The target is a response regulatory domain-containing protein from Bacteria candidate phyla, possibly a single domain of it.

Target sequence: MRATPLAGVRILLVDDDELVRDSLQEFFVECGAVVVAAASARAGLKAFTQAPPDVLVSDLRMPPGEDGFWLIAAVRALRPEQGGEVPAVAVTGDVIAASQAMAAGFHAVHGKPPRLPDLAALVARLAGVA

Starting nanobody, numbered sequentially: EVQLVESGGGLVRAGGSLRLSCAASLRTLSGSIVIIGWFRQDPGKEREFVAAIIWSNGRTSYPDSVKGRFTISKDNARNAVYLQMNNLKPEDTAVYYCAVGLFDLVSLEFTDYWGQGTQVTVSS

This is the structural model for those sequences.
């Protein structure tokens, strides 16, 4: 039987790159997660508000529009019962952005391309299932 | 209804500074997230996100292209936001728009209000 380290964990995945978004969604679903995916920061905020996730996983850069910094700033404006304190992971190809992401309200930063087992372990810890 | 009054654009040499201002007539908007910010647009290009501030918590966001050079701030008493632009480069030349995004937490819809735009020109 395949291990499902994220069984029942609700993830909102926000990334404007269709290939990355589809690959990560497929991976998280294989891990047992329930995934909602959004292609933009605005779509992410809509999805977040409609059904707050257990963990937010967001790209930091989605030019030319609003980005992951915008998204986390808006999420942190929500009350705790609306998911305003949700554990959040930033996914980025830029190490220098890591300190900025933590300051903006992310709990963790993961590099691109992601090391998928490490990312799953991180999400499991943040969701409180590991 | 939101009314936006913006000012502060102009011509400046590379390395210089400008401060844009946007006064917003914000009425009480319970049930919405109020996001005020700046976008810019060159002719023939897509409008680019520059900076935003969440009215309720003061959190800010910037893309890499302006981070460290531009600072957005708010003044609650005057219902105003400011964009301090330092170390300006010729590629910062654009029409800058003040914008208010209202995200209604019940309908899950955005309503956007835009200023008229102000030209910023950075000469080399």
């Amino acid at each position: 039987m395949r291990a499902t380290p994220l069984a029942g964990v609700r993830i909102l995945l926000v990334d404007d790159d269709e290939l990355v978004r589809d690959s990560l969604q497929e991976f998280f679903v294989e891990c047992g997660a329930v995934v909602v995916a959004a292609a933009s920061a605005r779509a992410g905020l809509k999805a977040f508000t409609q059904a707050p996730p257990d963990v937010l996983v967001s790209d930091l850069r989605m030019p030319p529009g609003e980005d992951g910094f915008w998204l986390i700033a808006a999420v942190r404006a929500l009350r705790p019962e609306q998911g305003g304190e949700v554990p959040a992971v930033a996914v980025t190809g830029d190490v220098i952005a890591a300190s900025q992401a933590m300051a903006a309200g992310f709990h963790a930063v993961h590099g691109k391309p992601p090391r998928l087992p490490d990312l799953a372990a991180l999400v499991a810890r943040l969701a409180g299932v590991a | 209804e939101v009314q936006l009054v913006e000012s502060g654009g102009g011509l400046v040499r590379a390395g210089g500074s400008l401060r844009l201002s946007c006064a917003a007539s914000l009425r009480t908007l319970s049930g919405s997230i109020v996001i005020i910010g700046w976008f810019r647009q060159d002719p023939g290009k897509e409008r680019e996100f520059v900076a935003a501030i969440i009215w309720s918590n003061g959190r800010t966001s910037y893309p890499d292209s302006v981070k460290g050079r531009f600072t957005i701030s708010k003044d609650n008493a005057r219902n105003a936001v400011y964009l301090q632009m330092n170390n300006l480069k010729p590629e910062d030349t654009a029409v800058y728009y003040c914008a208010v995004g209202l995200f209604d937490l019940v309908s899950l819809e955005f309503t956007d209000y835009w200023g008229q735009g102000t030209q910023v020109t950075v000469s080399s």

All structures and binding outcomes here are predictions from modeled complexes, not measurements.

## Design 1: position 101

The first replacement is glycine 101 to glutamate, in the binder's CDR3, where glycine makes no steady target contact. By the model, this design is more likely to bind than the start, and it becomes the incumbent. Glu101 forms a salt bridge with target Arg42 and a hydrogen bond to Trp70. These probably outweigh its nearness to the target's like-charged Glu66 and a loosened contact between binder Asn57 and target Ala77.

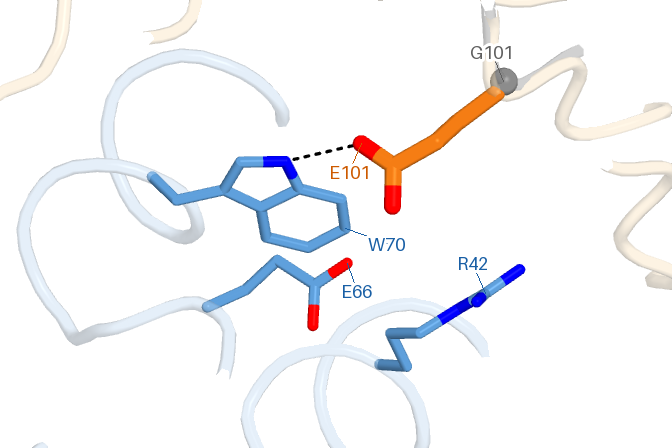
Glycine 101 to glutamate near Arg42, Glu66 and Trp70, with the old side chain gray, the new one orange and target residues blue. Each close-up shows one of several predicted models, with close polar atoms joined by dashes; the text counts only contacts that most of the models share.

## Design 2: position 59

Arginine 59 to glutamate reverses a CDR2 charge. The arginine rests against target Ala73 and Arg76 and hydrogen-bonds to the Ala104 backbone. The modeled likelihood of binding is about unchanged, so the incumbent stays. Glu59 has no steady contact, which suggests that the arginine's interactions contribute little overall.

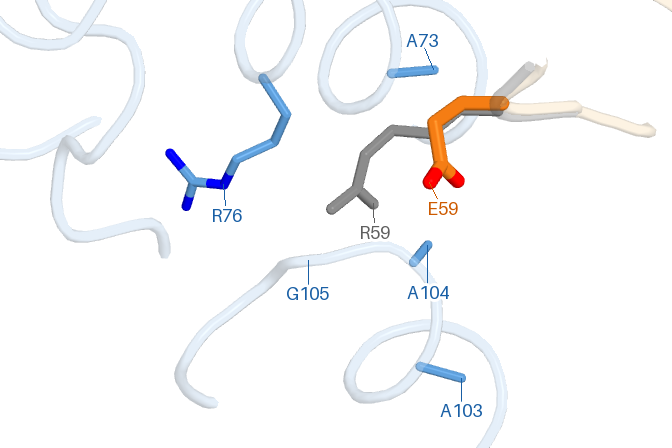
Arginine 59 to glutamate, with target Ala73, Arg76 and Ala104.

## Design 3: position 103

Phenylalanine 103 to glycine removes a CDR3 ring lying against target Leu45, Lys46 and Thr49. The model finds binding far less likely and cannot place the nanobody confidently. The ring probably anchors CDR3 on this helix, and glycine may also make the loop too flexible.

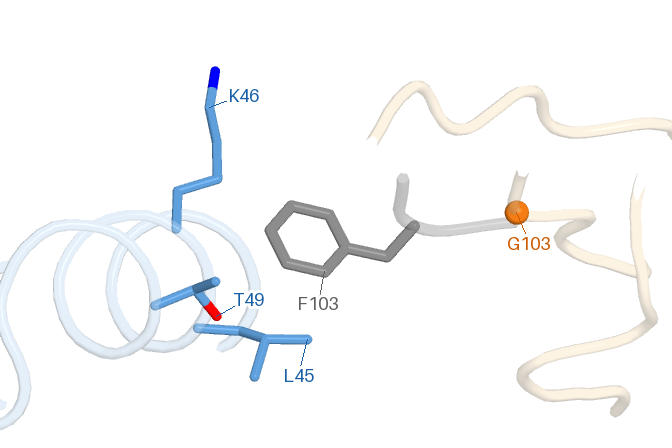
Phenylalanine 103 to glycine, overlaid on the earlier pose beside target Leu45, Lys46 and Thr49.

## Design 4: position 110

Phenylalanine 110 to asparagine alters a CDR3 residue nestled among target Arg42, Leu45, Lys46 and Trp70. This design is much less likely to bind, by the model. Asn110 holds no steady contact, binder Glu101 loses its hydrogen bond to target Trp70, and binder Leu108 leaves target Thr49. A small polar group apparently cannot fill the site or support the surrounding loop.

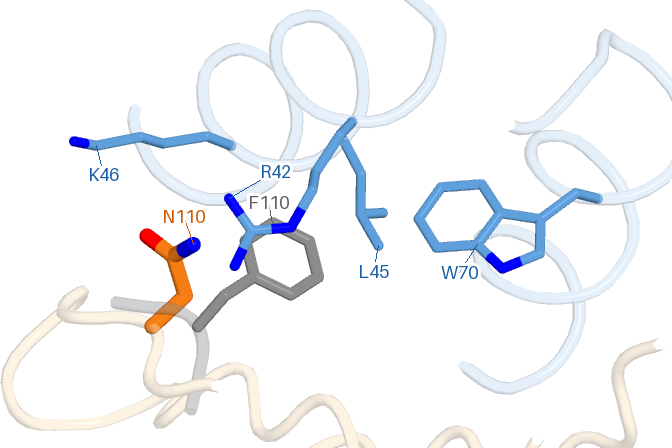
Phenylalanine 110 to asparagine, with target Arg42, Leu45, Lys46 and Trp70.

## Design 5: position 105

Leucine 105 to phenylalanine enlarges a CDR3 side chain that touches target Leu78. Predicted binding becomes far less likely, and no reliable pose emerges. Both residues are hydrophobic, so the ring's bulk or shape is the probable obstacle.

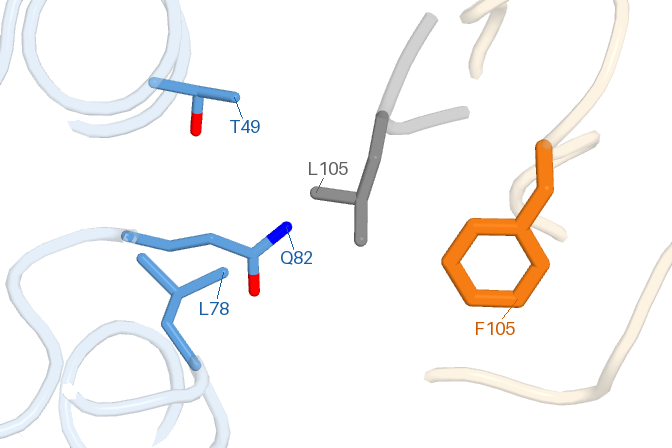
Leucine 105 to phenylalanine, overlaid on the earlier pose near target Thr49, Leu78 and Gln82.

## Design 6: position 57

In CDR2, the replacement is asparagine 57 to tyrosine. The asparagine only grazes target Ala73, Arg76 and Ala77. The model rates this design far less likely to bind. Tyr57 settles against Ala77, and binder Ser61 gains a hydrogen bond to the backbone of target Phe69, so the contacts do not explain the drop.

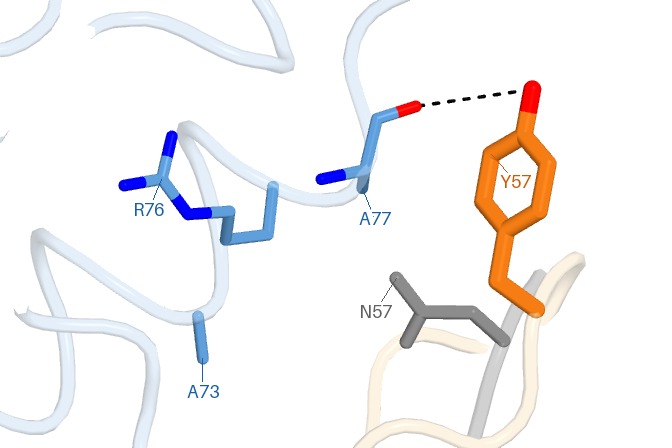
Asparagine 57 to tyrosine, with target Ala73, Arg76 and Ala77.

## Design 7: position 108

Leucine 108 to histidine changes a CDR3 residue resting on target Thr49 and Gln50. Binding is more likely, by the model, and this design takes over as the incumbent, carrying Glu101 with it. His108 keeps the packing and adds a hydrogen bond to Thr49. A polar ring plausibly suits these polar neighbors better than leucine does.

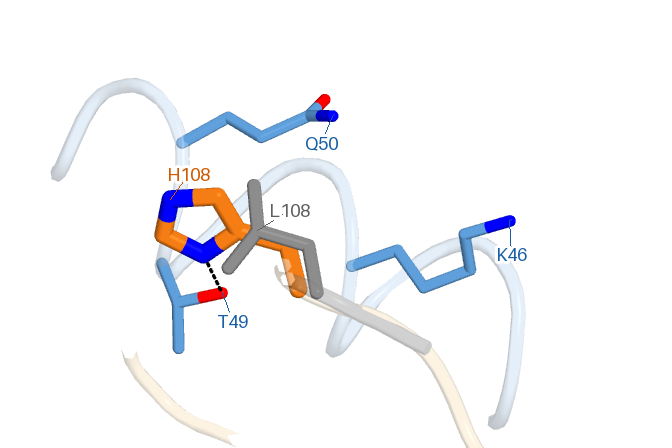
Leucine 108 to histidine, with target Lys46, Thr49 and Gln50.

## Design 8: position 112

Aspartate 112 to glutamate lengthens a CDR3 side chain that forms a salt bridge with target Arg42. The model judges the result less likely to bind than the incumbent. The bridge survives, leaving no clear cause in the contacts, though the longer, more flexible chain may cost more to hold in place.

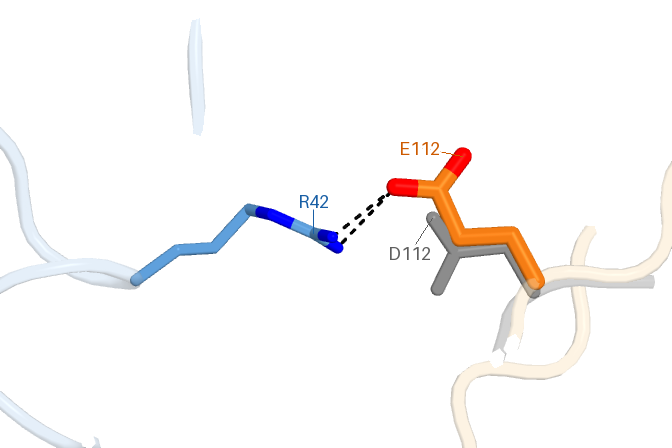
Aspartate 112 to glutamate, with target Arg42.

## Design 9: position 109

Glutamate 109 to arginine reverses the CDR3 charge paired with target Lys46. The predicted chance of binding falls. Arg109 finds no steady partner, and the lost salt bridge is the likely cause, perhaps along with repulsion from the lysine.

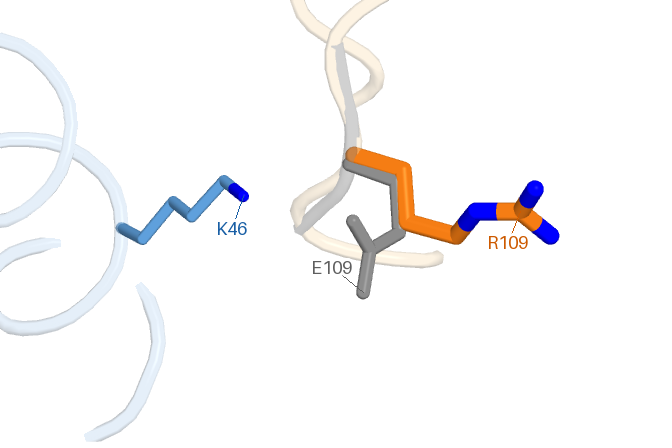
Glutamate 109 to arginine, with target Lys46.

## Design 10: position 35

Isoleucine 35 to arginine puts a charge in CDR1, where isoleucine packs against target Trp70. By the model, the design is far less likely to bind, and its placement is uncertain. A long, charged side chain probably fits poorly where a compact hydrophobic one meets the tryptophan.

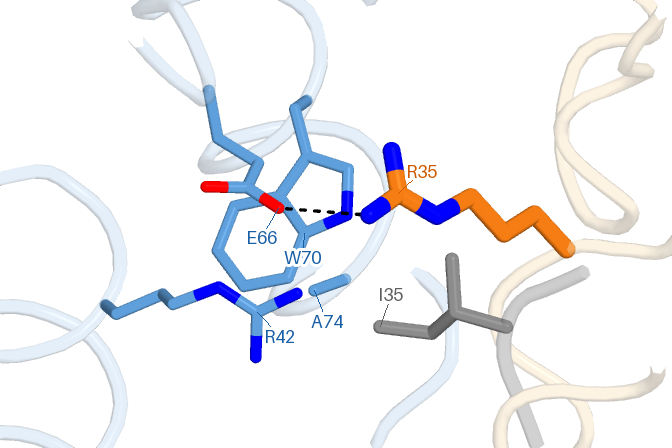
Isoleucine 35 to arginine, with target Arg42, Glu66, Trp70 and Ala74.

## Design 11: position 110

Phenylalanine 110 to tryptophan enlarges the CDR3 ring, which in the incumbent contacts target Arg42, Leu45 and Trp70. Binding becomes much less likely in the model, which settles on no dependable pose. Together with the asparagine result, this suggests a hydrophobic site closely matched to phenylalanine's size.

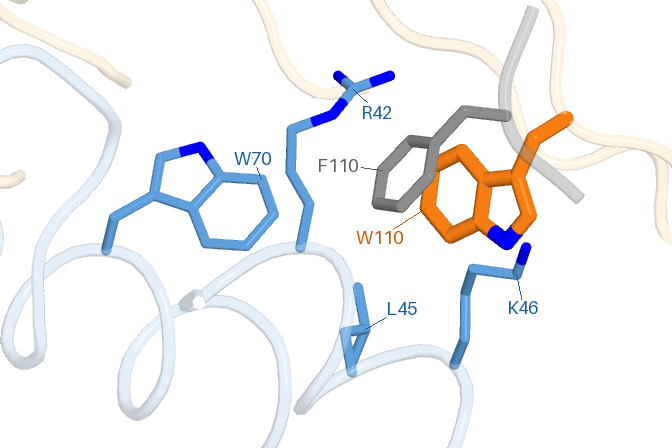
Phenylalanine 110 to tryptophan, overlaid on the earlier pose among target Arg42, Leu45, Lys46 and Trp70.

## Design 12: position 105

Leucine 105 to valine shortens the CDR3 side chain next to target Leu78. The design is about as likely to bind as the incumbent, by the model, and leucine is kept. Val105 still reaches Leu78 and also touches target Thr49. The site seems to accept a smaller aliphatic group much more readily than an aromatic ring.

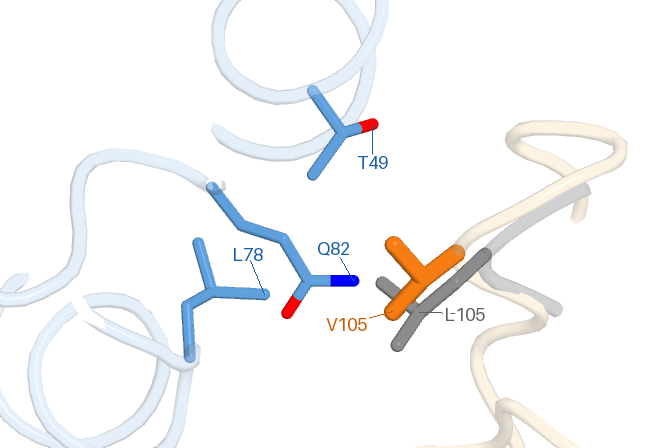
Leucine 105 to valine, with target Thr49, Leu78 and Gln82.

## Design 13: position 59

Arginine 59 to lysine keeps the positive charge of the CDR2 residue that touches target Ala73 and Arg76 and bonds to the Ala104 backbone. The model sees no real change in the likelihood of binding, and the incumbent stands. Lys59 retains the packing without the hydrogen bond. As with glutamate, that bond appears dispensable.

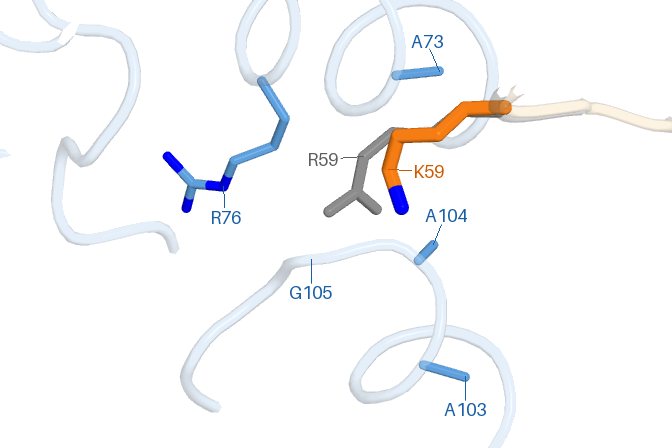
Arginine 59 to lysine, with target Ala73, Arg76 and Ala104.

## Design 14: position 109

Glutamate 109 to leucine makes the CDR3 partner of target Lys46 nonpolar. This design is less likely to bind, according to the model. Leu109 makes no steady contact, although binder Ser61 gains hydrogen bonds to target Asp67 and the Trp70 backbone. Since neutral and positive replacements both fall short, the salt bridge itself probably matters.

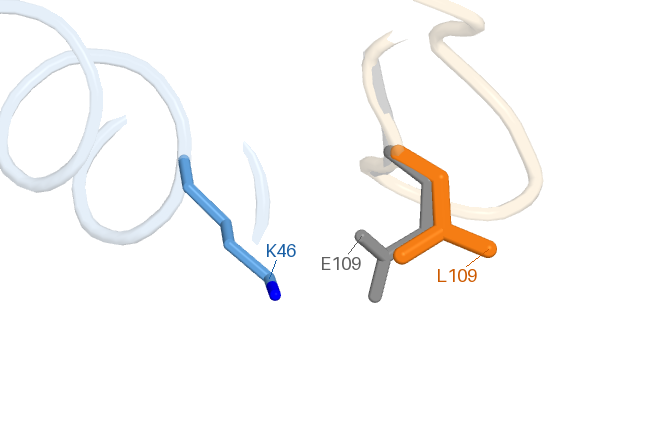
Glutamate 109 to leucine, with target Lys46.

## Design 15: position 54

Isoleucine 54 to alanine trims a CDR2 side chain that covers target Ala73 and Ala74. The modeled chance of binding drops. Ala54 merely brushes target Ala73 and Ala77, while binder Ile35 picks up Ala74.

The framework contacts shift too. Binder Phe49 loses its backbone hydrogen bond to target Pro64 and its packing on Gly65 and Glu66, while binder Phe39 and Arg47 engage Gly65. Isoleucine's bulk may help seat the nanobody against the target's small alanines.

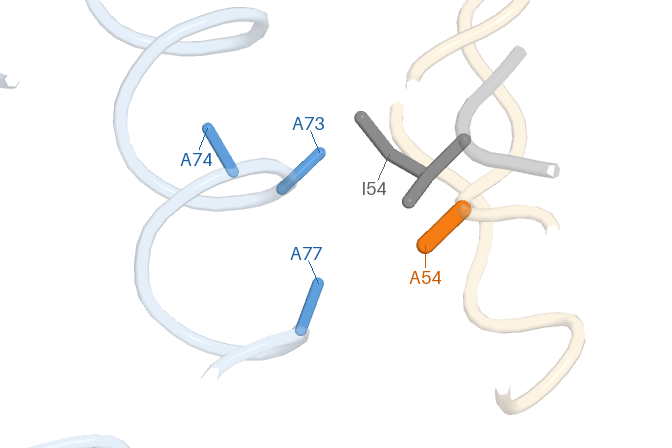
Isoleucine 54 to alanine, with target Ala73, Ala74 and Ala77.

## Design 16: position 103

Phenylalanine 103 to proline replaces the CDR3 ring on target Leu45, Lys46 and Thr49. By the model, binding is far less likely, with no trustworthy pose. Proline stiffens a backbone whereas glycine loosens it, so their shared loss of the aromatic ring is the simplest explanation, though either could also distort the loop.

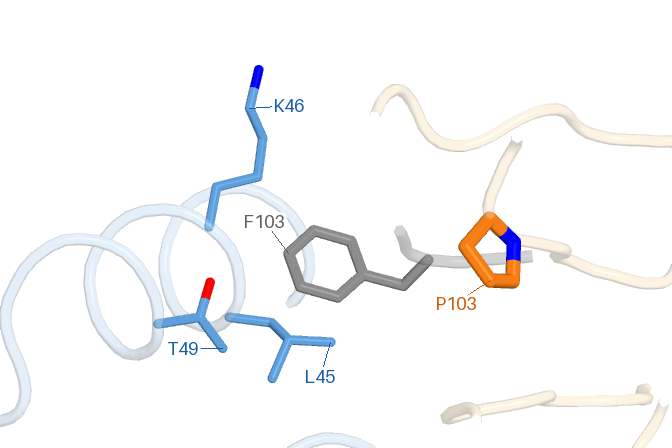
Phenylalanine 103 to proline, overlaid on the earlier pose beside target Leu45, Lys46 and Thr49.

## Design 17: position 54

Isoleucine 54 to valine removes one carbon from the CDR2 side chain on target Ala73 and Ala74. The predicted likelihood of binding holds about level, and the incumbent remains. Val54 keeps the Ala73 contact, and binder Asn57 gains a hydrogen bond to that residue's backbone. Valine seems to retain enough of the branched bulk that alanine lacks.

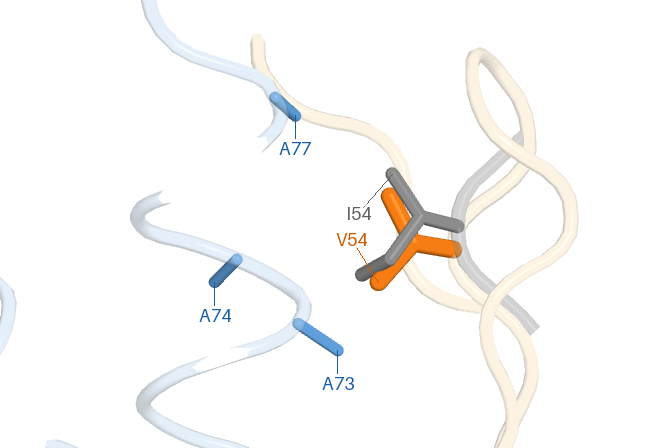
Isoleucine 54 to valine, with target Ala73, Ala74 and Ala77.

## What the target wants

The best is design 7, which combines glycine 101 to glutamate with leucine 108 to histidine. By the model, it is far more likely to bind than the start, and its interface is confidently predicted.

Final sequence: EVQLVESGGGLVRAGGSLRLSCAASLRTLSGSIVIIGWFRQDPGKEREFVAAIIWSNGRTSYPDSVKGRFTISKDNARNAVYLQMNNLKPEDTAVYYCAVELFDLVSHEFTDYWGQGTQVTVSS

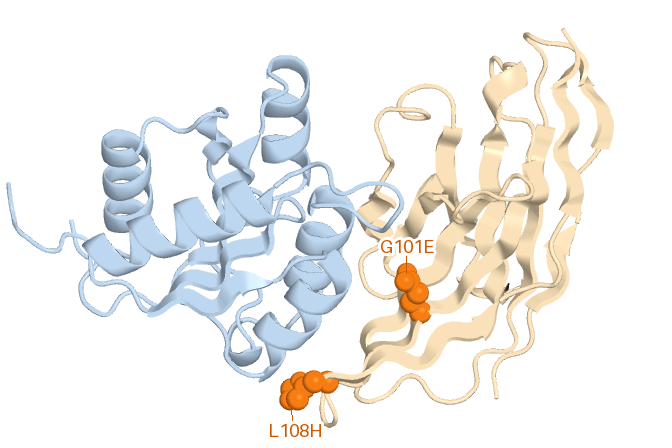
The final complex, with the target pale blue, the binder pale orange and the side chains that differ from the start as orange spheres.

The predictions favor a closely fitted hydrophobic core. Binder Phe103 and Phe110 cover the helix around target Leu45, while Phe110 and Ile35 meet target Trp70. Branched aliphatic residues suit binder position 54, against target Ala73, and position 105, against target Leu78, with valine tolerated at both.

Around that core, the model prefers acidic partners for the target's positive charges: Glu101 and Asp112 for Arg42, and Glu109 for Lys46. It also favors binder His108, which can both pack and hydrogen-bond at target Thr49. Binder position 59 tolerates either charge. Framework contacts, including binder Phe49 on the target's Pro64 to Asp67 loop, persist in the final design but are not tested directly.

The predictions argue against removing either CDR3 anchor ring, introducing larger aromatics at binder positions 57, 105 or 110, and placing arginine at 35. Shrinking position 54 to alanine, lengthening Asp112 or giving up the acid at 109 carries a smaller but clear predicted cost.